Designing a minibinder against a bacterial transposase helix-turn-helix protein

The target was a bacterial transposase helix-turn-helix domain-containing protein.

Target sequence: MTYQKVKDLTNQEFKRLCGVRIETFTQMVKLVEENEKQKTKTGRPSKLSLENQVLMTLEYLREYRTYFHIGQHWGLNESTVYRIIRVYRKYFN

Starting binder sequence: MEEARRALRQAKRMARDPSLSPRIRRRHKRDIRRGERLIREVDPNNPDAVIAVMFYLLALIDRIAEDIEEARNQ

All structures and effects on binding here were computed rather than measured, with each outcome reflecting how a structure prediction model judged the interface.

Round 1 tried Asp48→His + Asp62→Thr on the starting binder, the first baseline. Asp48 had hydrogen-bonded to target Asn35 and paired with Lys39, while Asp62 engaged target Lys15, Val20, Arg21 and Thr24. Predicted binding was reduced. The variant could not be placed reliably, perhaps because one or both polar networks were disrupted.

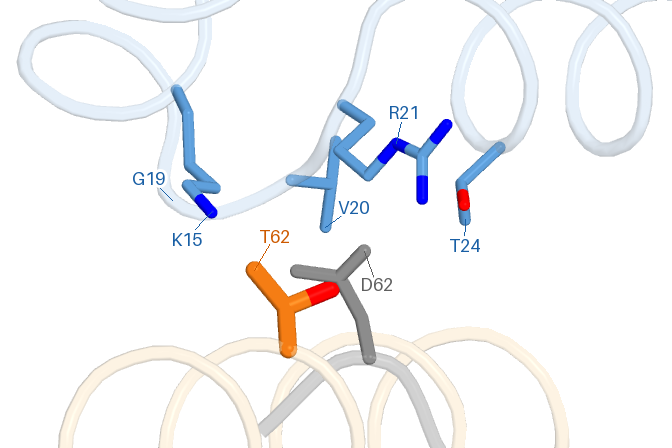
Asp62→Thr, with the old side chain gray, the new one orange, and target residues including Lys15, Arg21 and Thr24 blue. In every panel, a dashed line is a polar contact in that particular model; only those that persist from model to model count as bonds in the text.

Round 2 made the edit Leu38→Val in the binder's second helix, where leucine rested against target Tyr91. Predicted binding was unchanged. The smaller valine still reached that ring, and the baseline kept leucine.

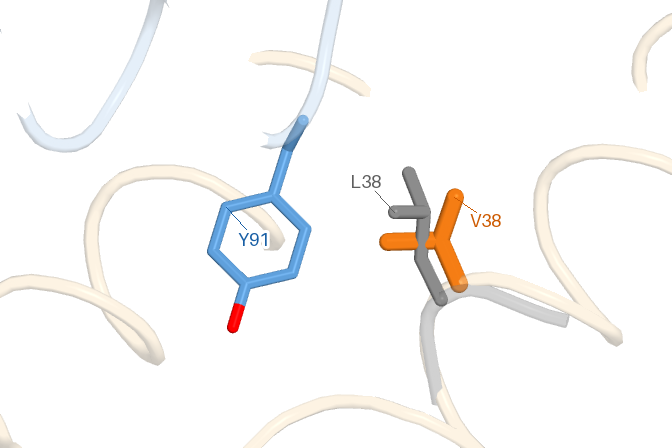
Leu38→Val beside target Tyr91.

Round 3 combined Ala52→Glu + Leu58→His in the third helix. Ala52 had touched target Tyr88 and Tyr91, and Leu58 target Gln27 and Met28. The pair brought a predicted loss. No dependable binding arrangement emerged; burying either a carboxylate or a polar histidine may have been costly.

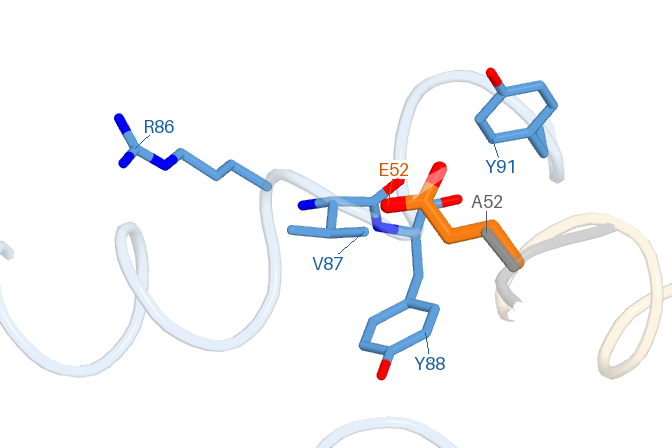
Ala52→Glu, overlaid on the earlier pose, near target Tyr88 and Tyr91.

Round 4 tested Pro47→Thr + Val53→Ile, at positions lying against target Asn35 and Tyr91, respectively. Predicted binding held steady, and neither edit was kept. Thr47 hydrogen-bonded to Asn35 and Ile53 still met Tyr91, but packing lost elsewhere may have offset any benefit.

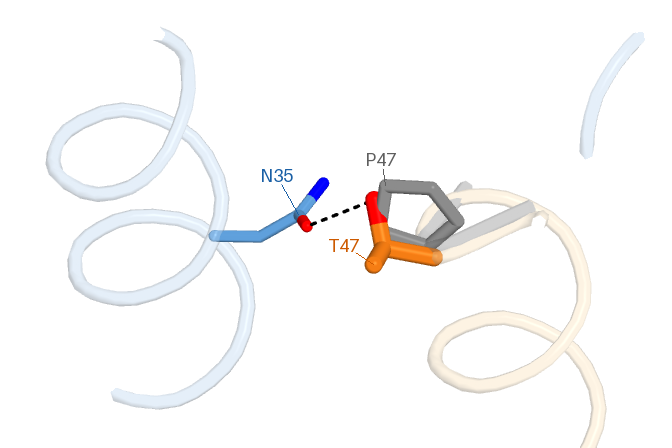
Pro47→Thr beside target Asn35.

Round 5 introduced Ile51→Leu + Ala52→Lys. Ile51 had contacted target Val32 and Asn35, and Ala52 target Tyr88 and Tyr91. A large predicted gain made this the new baseline. Leu51 kept its position's contacts and added target Leu31 and Tyr91, while Lys52 lay against Tyr91. Binder Asp48 gained a salt bridge to target Lys90 and a hydrogen bond to Tyr91, which lost contact with binder Leu38 and Val42. Together, the edits appeared to seat that tyrosine better against the third helix.

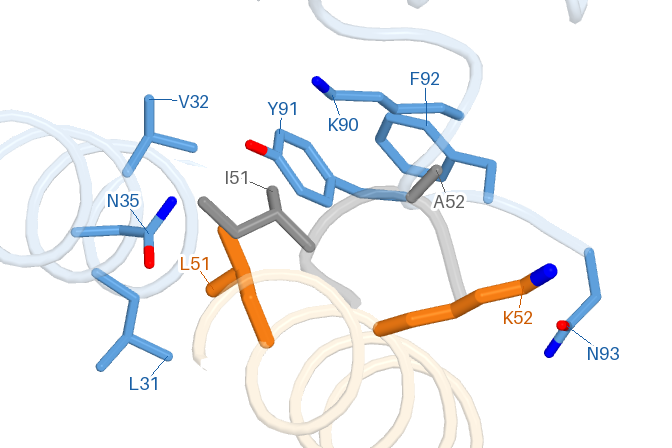
Ile51→Leu + Ala52→Lys among target Leu31, Val32, Asn35, Lys90 and Tyr91.

Round 6 tried Asp48→Leu, replacing a side chain that bridged target Lys39 and Lys90 and hydrogen-bonded to Asn35 and Tyr91. Predicted binding was far weaker, and the binder's placement became uncertain. Leucine is similar in shape but can form neither kind of bond, the likely reason for the loss.

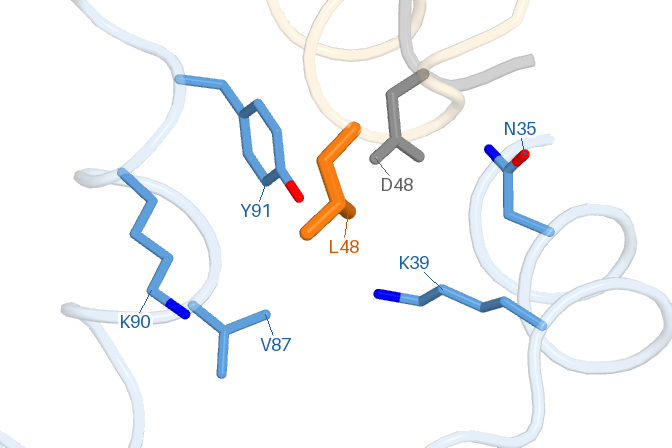
Asp48→Leu near target Asn35, Lys39, Lys90 and Tyr91.

Round 7 paired Ala59→Leu + Glu66→Asn, further along the third helix. Ala59 had only grazed target Met28, and Glu66 formed a salt bridge with target Lys15. Predicted binding improved, and both edits joined the baseline. Leu59 nestled against target Met28 and Phe92, while Asn66 stayed beside Lys15 and hydrogen-bonded to target Arg21. Binder Asp62 lost its own salt bridge to Lys15. Fuller hydrophobic packing, the new hydrogen bond, or both may have outweighed the lost charge pairs.

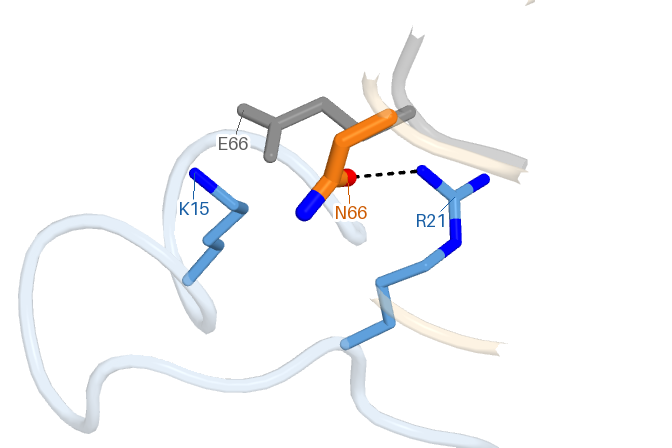
Glu66→Asn with target Lys15 and Arg21.

Round 8 tested Leu59→Trp + Asp62→Met. Leu59 had sat against target Met28 and Phe92, and Asp62 hydrogen-bonded to target Thr24 and the Arg21 backbone. The result was a large predicted loss, with no trustworthy model of the complex. Tryptophan may have been too bulky, or methionine unable to replace those hydrogen bonds.

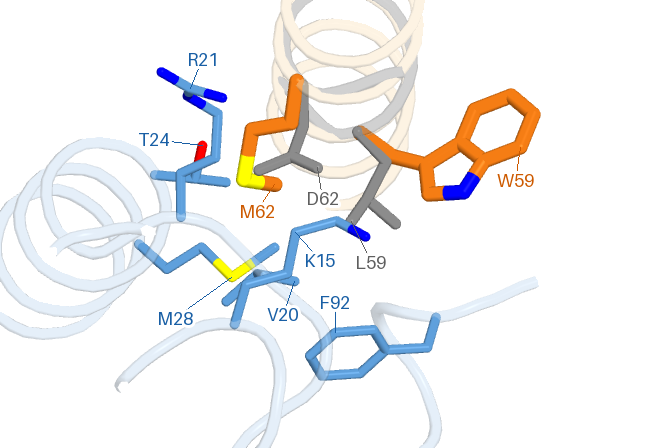
Leu59→Trp + Asp62→Met, overlaid on the earlier pose, near target Arg21, Thr24, Met28 and Phe92.

Round 9 combined Asp48→Leu + Leu58→Met. Asp48 had held target Asn35, Lys39, Lys90 and Tyr91, while Leu58 touched target Gln27 and Met28. Predicted binding was sharply reduced, and the new contacts could not be assigned. Given round 6, losing Asp48 was probably enough, so little could be learned about methionine.

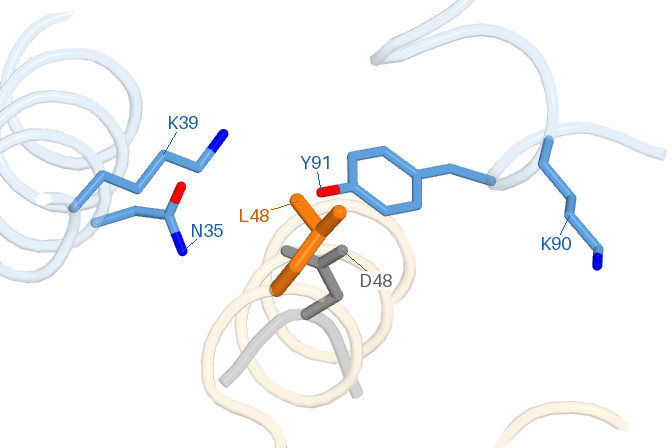
Asp48→Leu with target Asn35, Lys39, Lys90 and Tyr91.

Round 10 tried Ala11→Val + Lys52→Ala. Ala11, in the first helix, had no consistent target contact, and Lys52 leaned on target Tyr91. Predicted binding was weaker, so the baseline stood. Val11 stayed off the interface, and Ala52 touched target Tyr88 and Tyr91, but binder Asp48 lost its links to Lys90 and Tyr91. This partial reversal of round 5 suggested that position 52 influences that network, although Val11 could also have contributed.

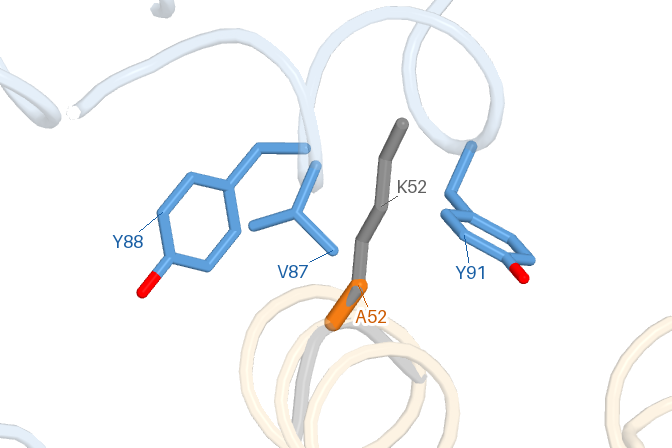
Lys52→Ala, with the old binder overlaid on the new pose, near target Val87, Tyr88 and Tyr91.

Round 11 introduced Ile24→Thr + Asn66→Asp. Binder Ile24, in the second helix, lacked a steady target partner, while Asn66 met target Lys15 and Arg21. Predicted binding stayed about the same, leaving the baseline in place. Asp66 formed salt bridges with both, and binder Asp62 regained one with Lys15. Competition from water may have made these charge pairs worth little.

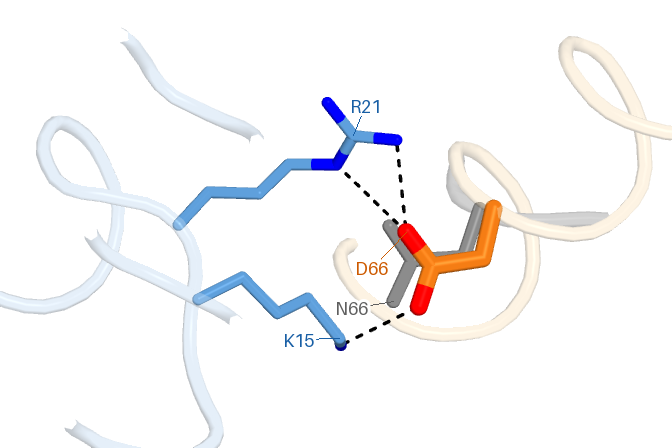
Asn66→Asp beside target Lys15 and Arg21.

Round 12 made the edit Ala4→Pro in the first helix, where alanine had no lasting contact with the target. Predicted binding was stronger, and Pro4 entered the baseline. Proline made no lasting contact either, so the interface did not explain the gain. Its rigid ring may have shaped the start of the helix.

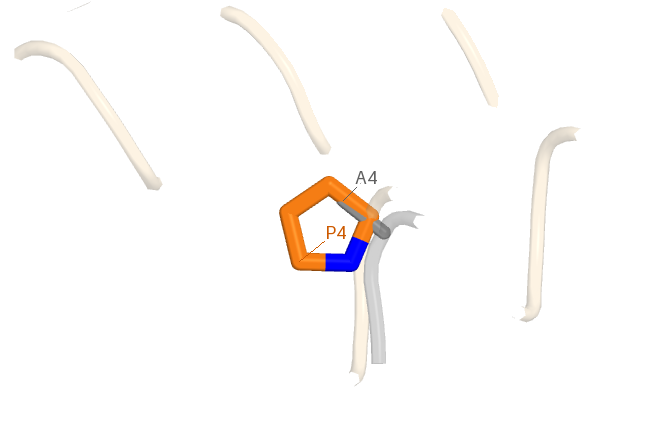
Ala4→Pro, with no target residue close enough to draw.

Round 13 tested Asp62→Asn + Asn66→Asp. Asp62 had hydrogen-bonded to target Thr24 and the Arg21 backbone, and Asn66 to target Lys15 and Arg21. There was no clear predicted gain or loss, and neither edit was adopted. Asn62 preserved both hydrogen bonds, while Asp66 again formed salt bridges. Hydrogen bonding seemed more important than charge at position 62, though Asp66 may have compensated.

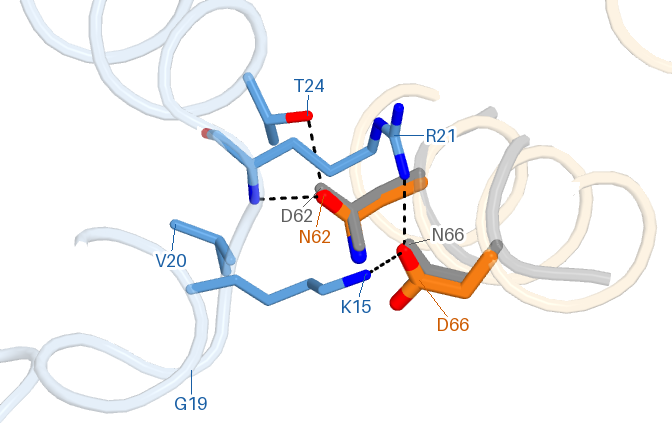
Asp62→Asn + Asn66→Asp near target Lys15, Val20, Arg21 and Thr24.

Round 14 tried Ile24→Val, at a binder position without a regular target contact. Predicted binding was unchanged, as was the baseline. Valine also stayed off the interface, which probably explained the lack of effect.

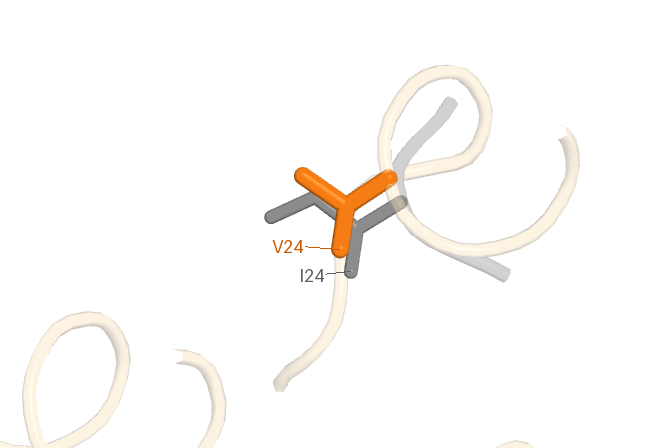
Ile24→Val, with no target residue near enough to show.

Round 15 tested Lys52→Ser, where lysine lay along target Tyr91. Predicted binding remained similar, and lysine was retained. Serine still touched Tyr91 and hydrogen-bonded to its backbone, suggesting that neither length nor positive charge was essential here.

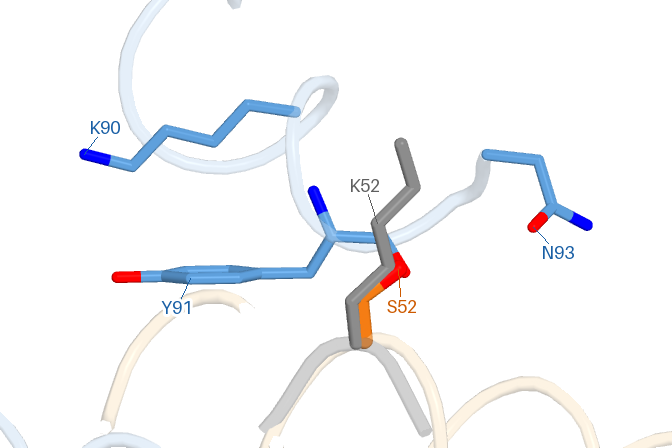
Lys52→Ser with target Lys90, Tyr91 and Asn93.

Round 16 combined Glu3→Leu + Pro22→Gly. Glu3 had sat near the similarly charged target Glu34, while Pro22, in the second helix, had no stable target contact. The edits left predicted binding about the same and were not kept. Leu3 only brushed target Leu31, and Gly22 found no partner. Any repulsion removed was probably minor.

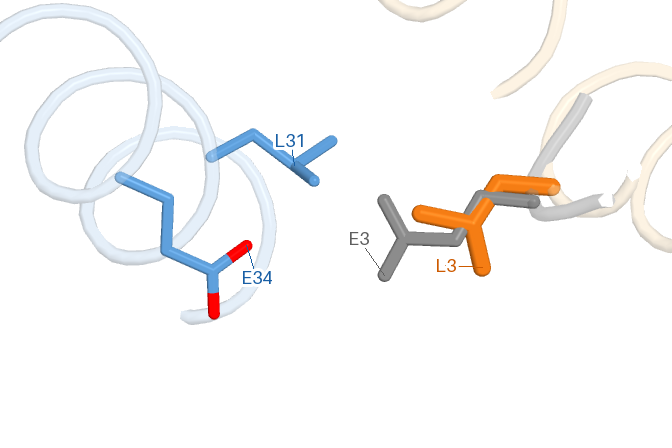
Glu3→Leu near target Leu31 and Glu34.

The best design overall came from round 12 and carried Ala4→Pro + Ile51→Leu + Ala52→Lys + Ala59→Leu + Glu66→Asn. Its predicted binding was far stronger than the start's, with a confidently modelled interface.

Final binder sequence: MEEPRRALRQAKRMARDPSLSPRIRRRHKRDIRRGERLIREVDPNNPDAVLKVMFYLLLLIDRIANDIEEARNQ

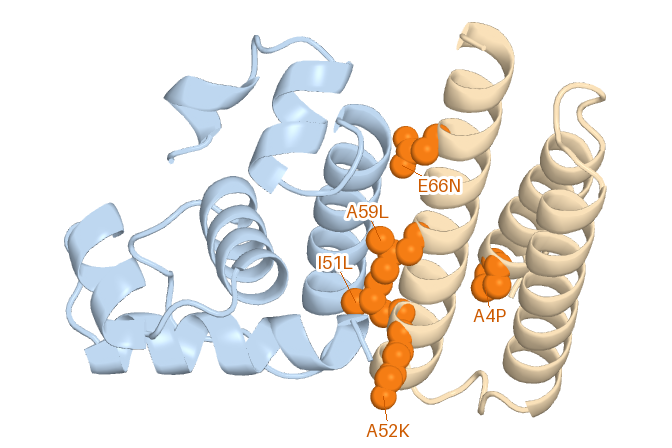
The final complex, with the target pale blue, the binder pale orange, and side chains that differ from the start as orange spheres.

Against this target, the predictions favor a helix with a hydrophobic middle and polar anchors on either side. Binder Leu51, Met54, Phe55, Leu58 and Leu59 covered the patch formed by target Met28, Leu31, Val32, Tyr91 and Phe92. On one side, they favor aspartate at binder position 48, reaching target Asn35, Lys39, Lys90 and Tyr91, with lysine or serine at binder position 52. On the other, they favor short hydrogen-bonding side chains, aspartate or asparagine, at binder positions 62 and 66, facing target Lys15, Arg21 and Thr24. Proline at binder position 4 helped for unclear reasons.

The clearest thing to avoid is trading Asp48 for a hydrophobic residue such as leucine. His48, Glu52, His58, Trp59, Thr62, Met62 and a return to Ala52 also accompanied predicted losses, though each was tested only alongside another binder edit. Extra salt bridges to target Lys15 and Arg21 brought no predicted gain.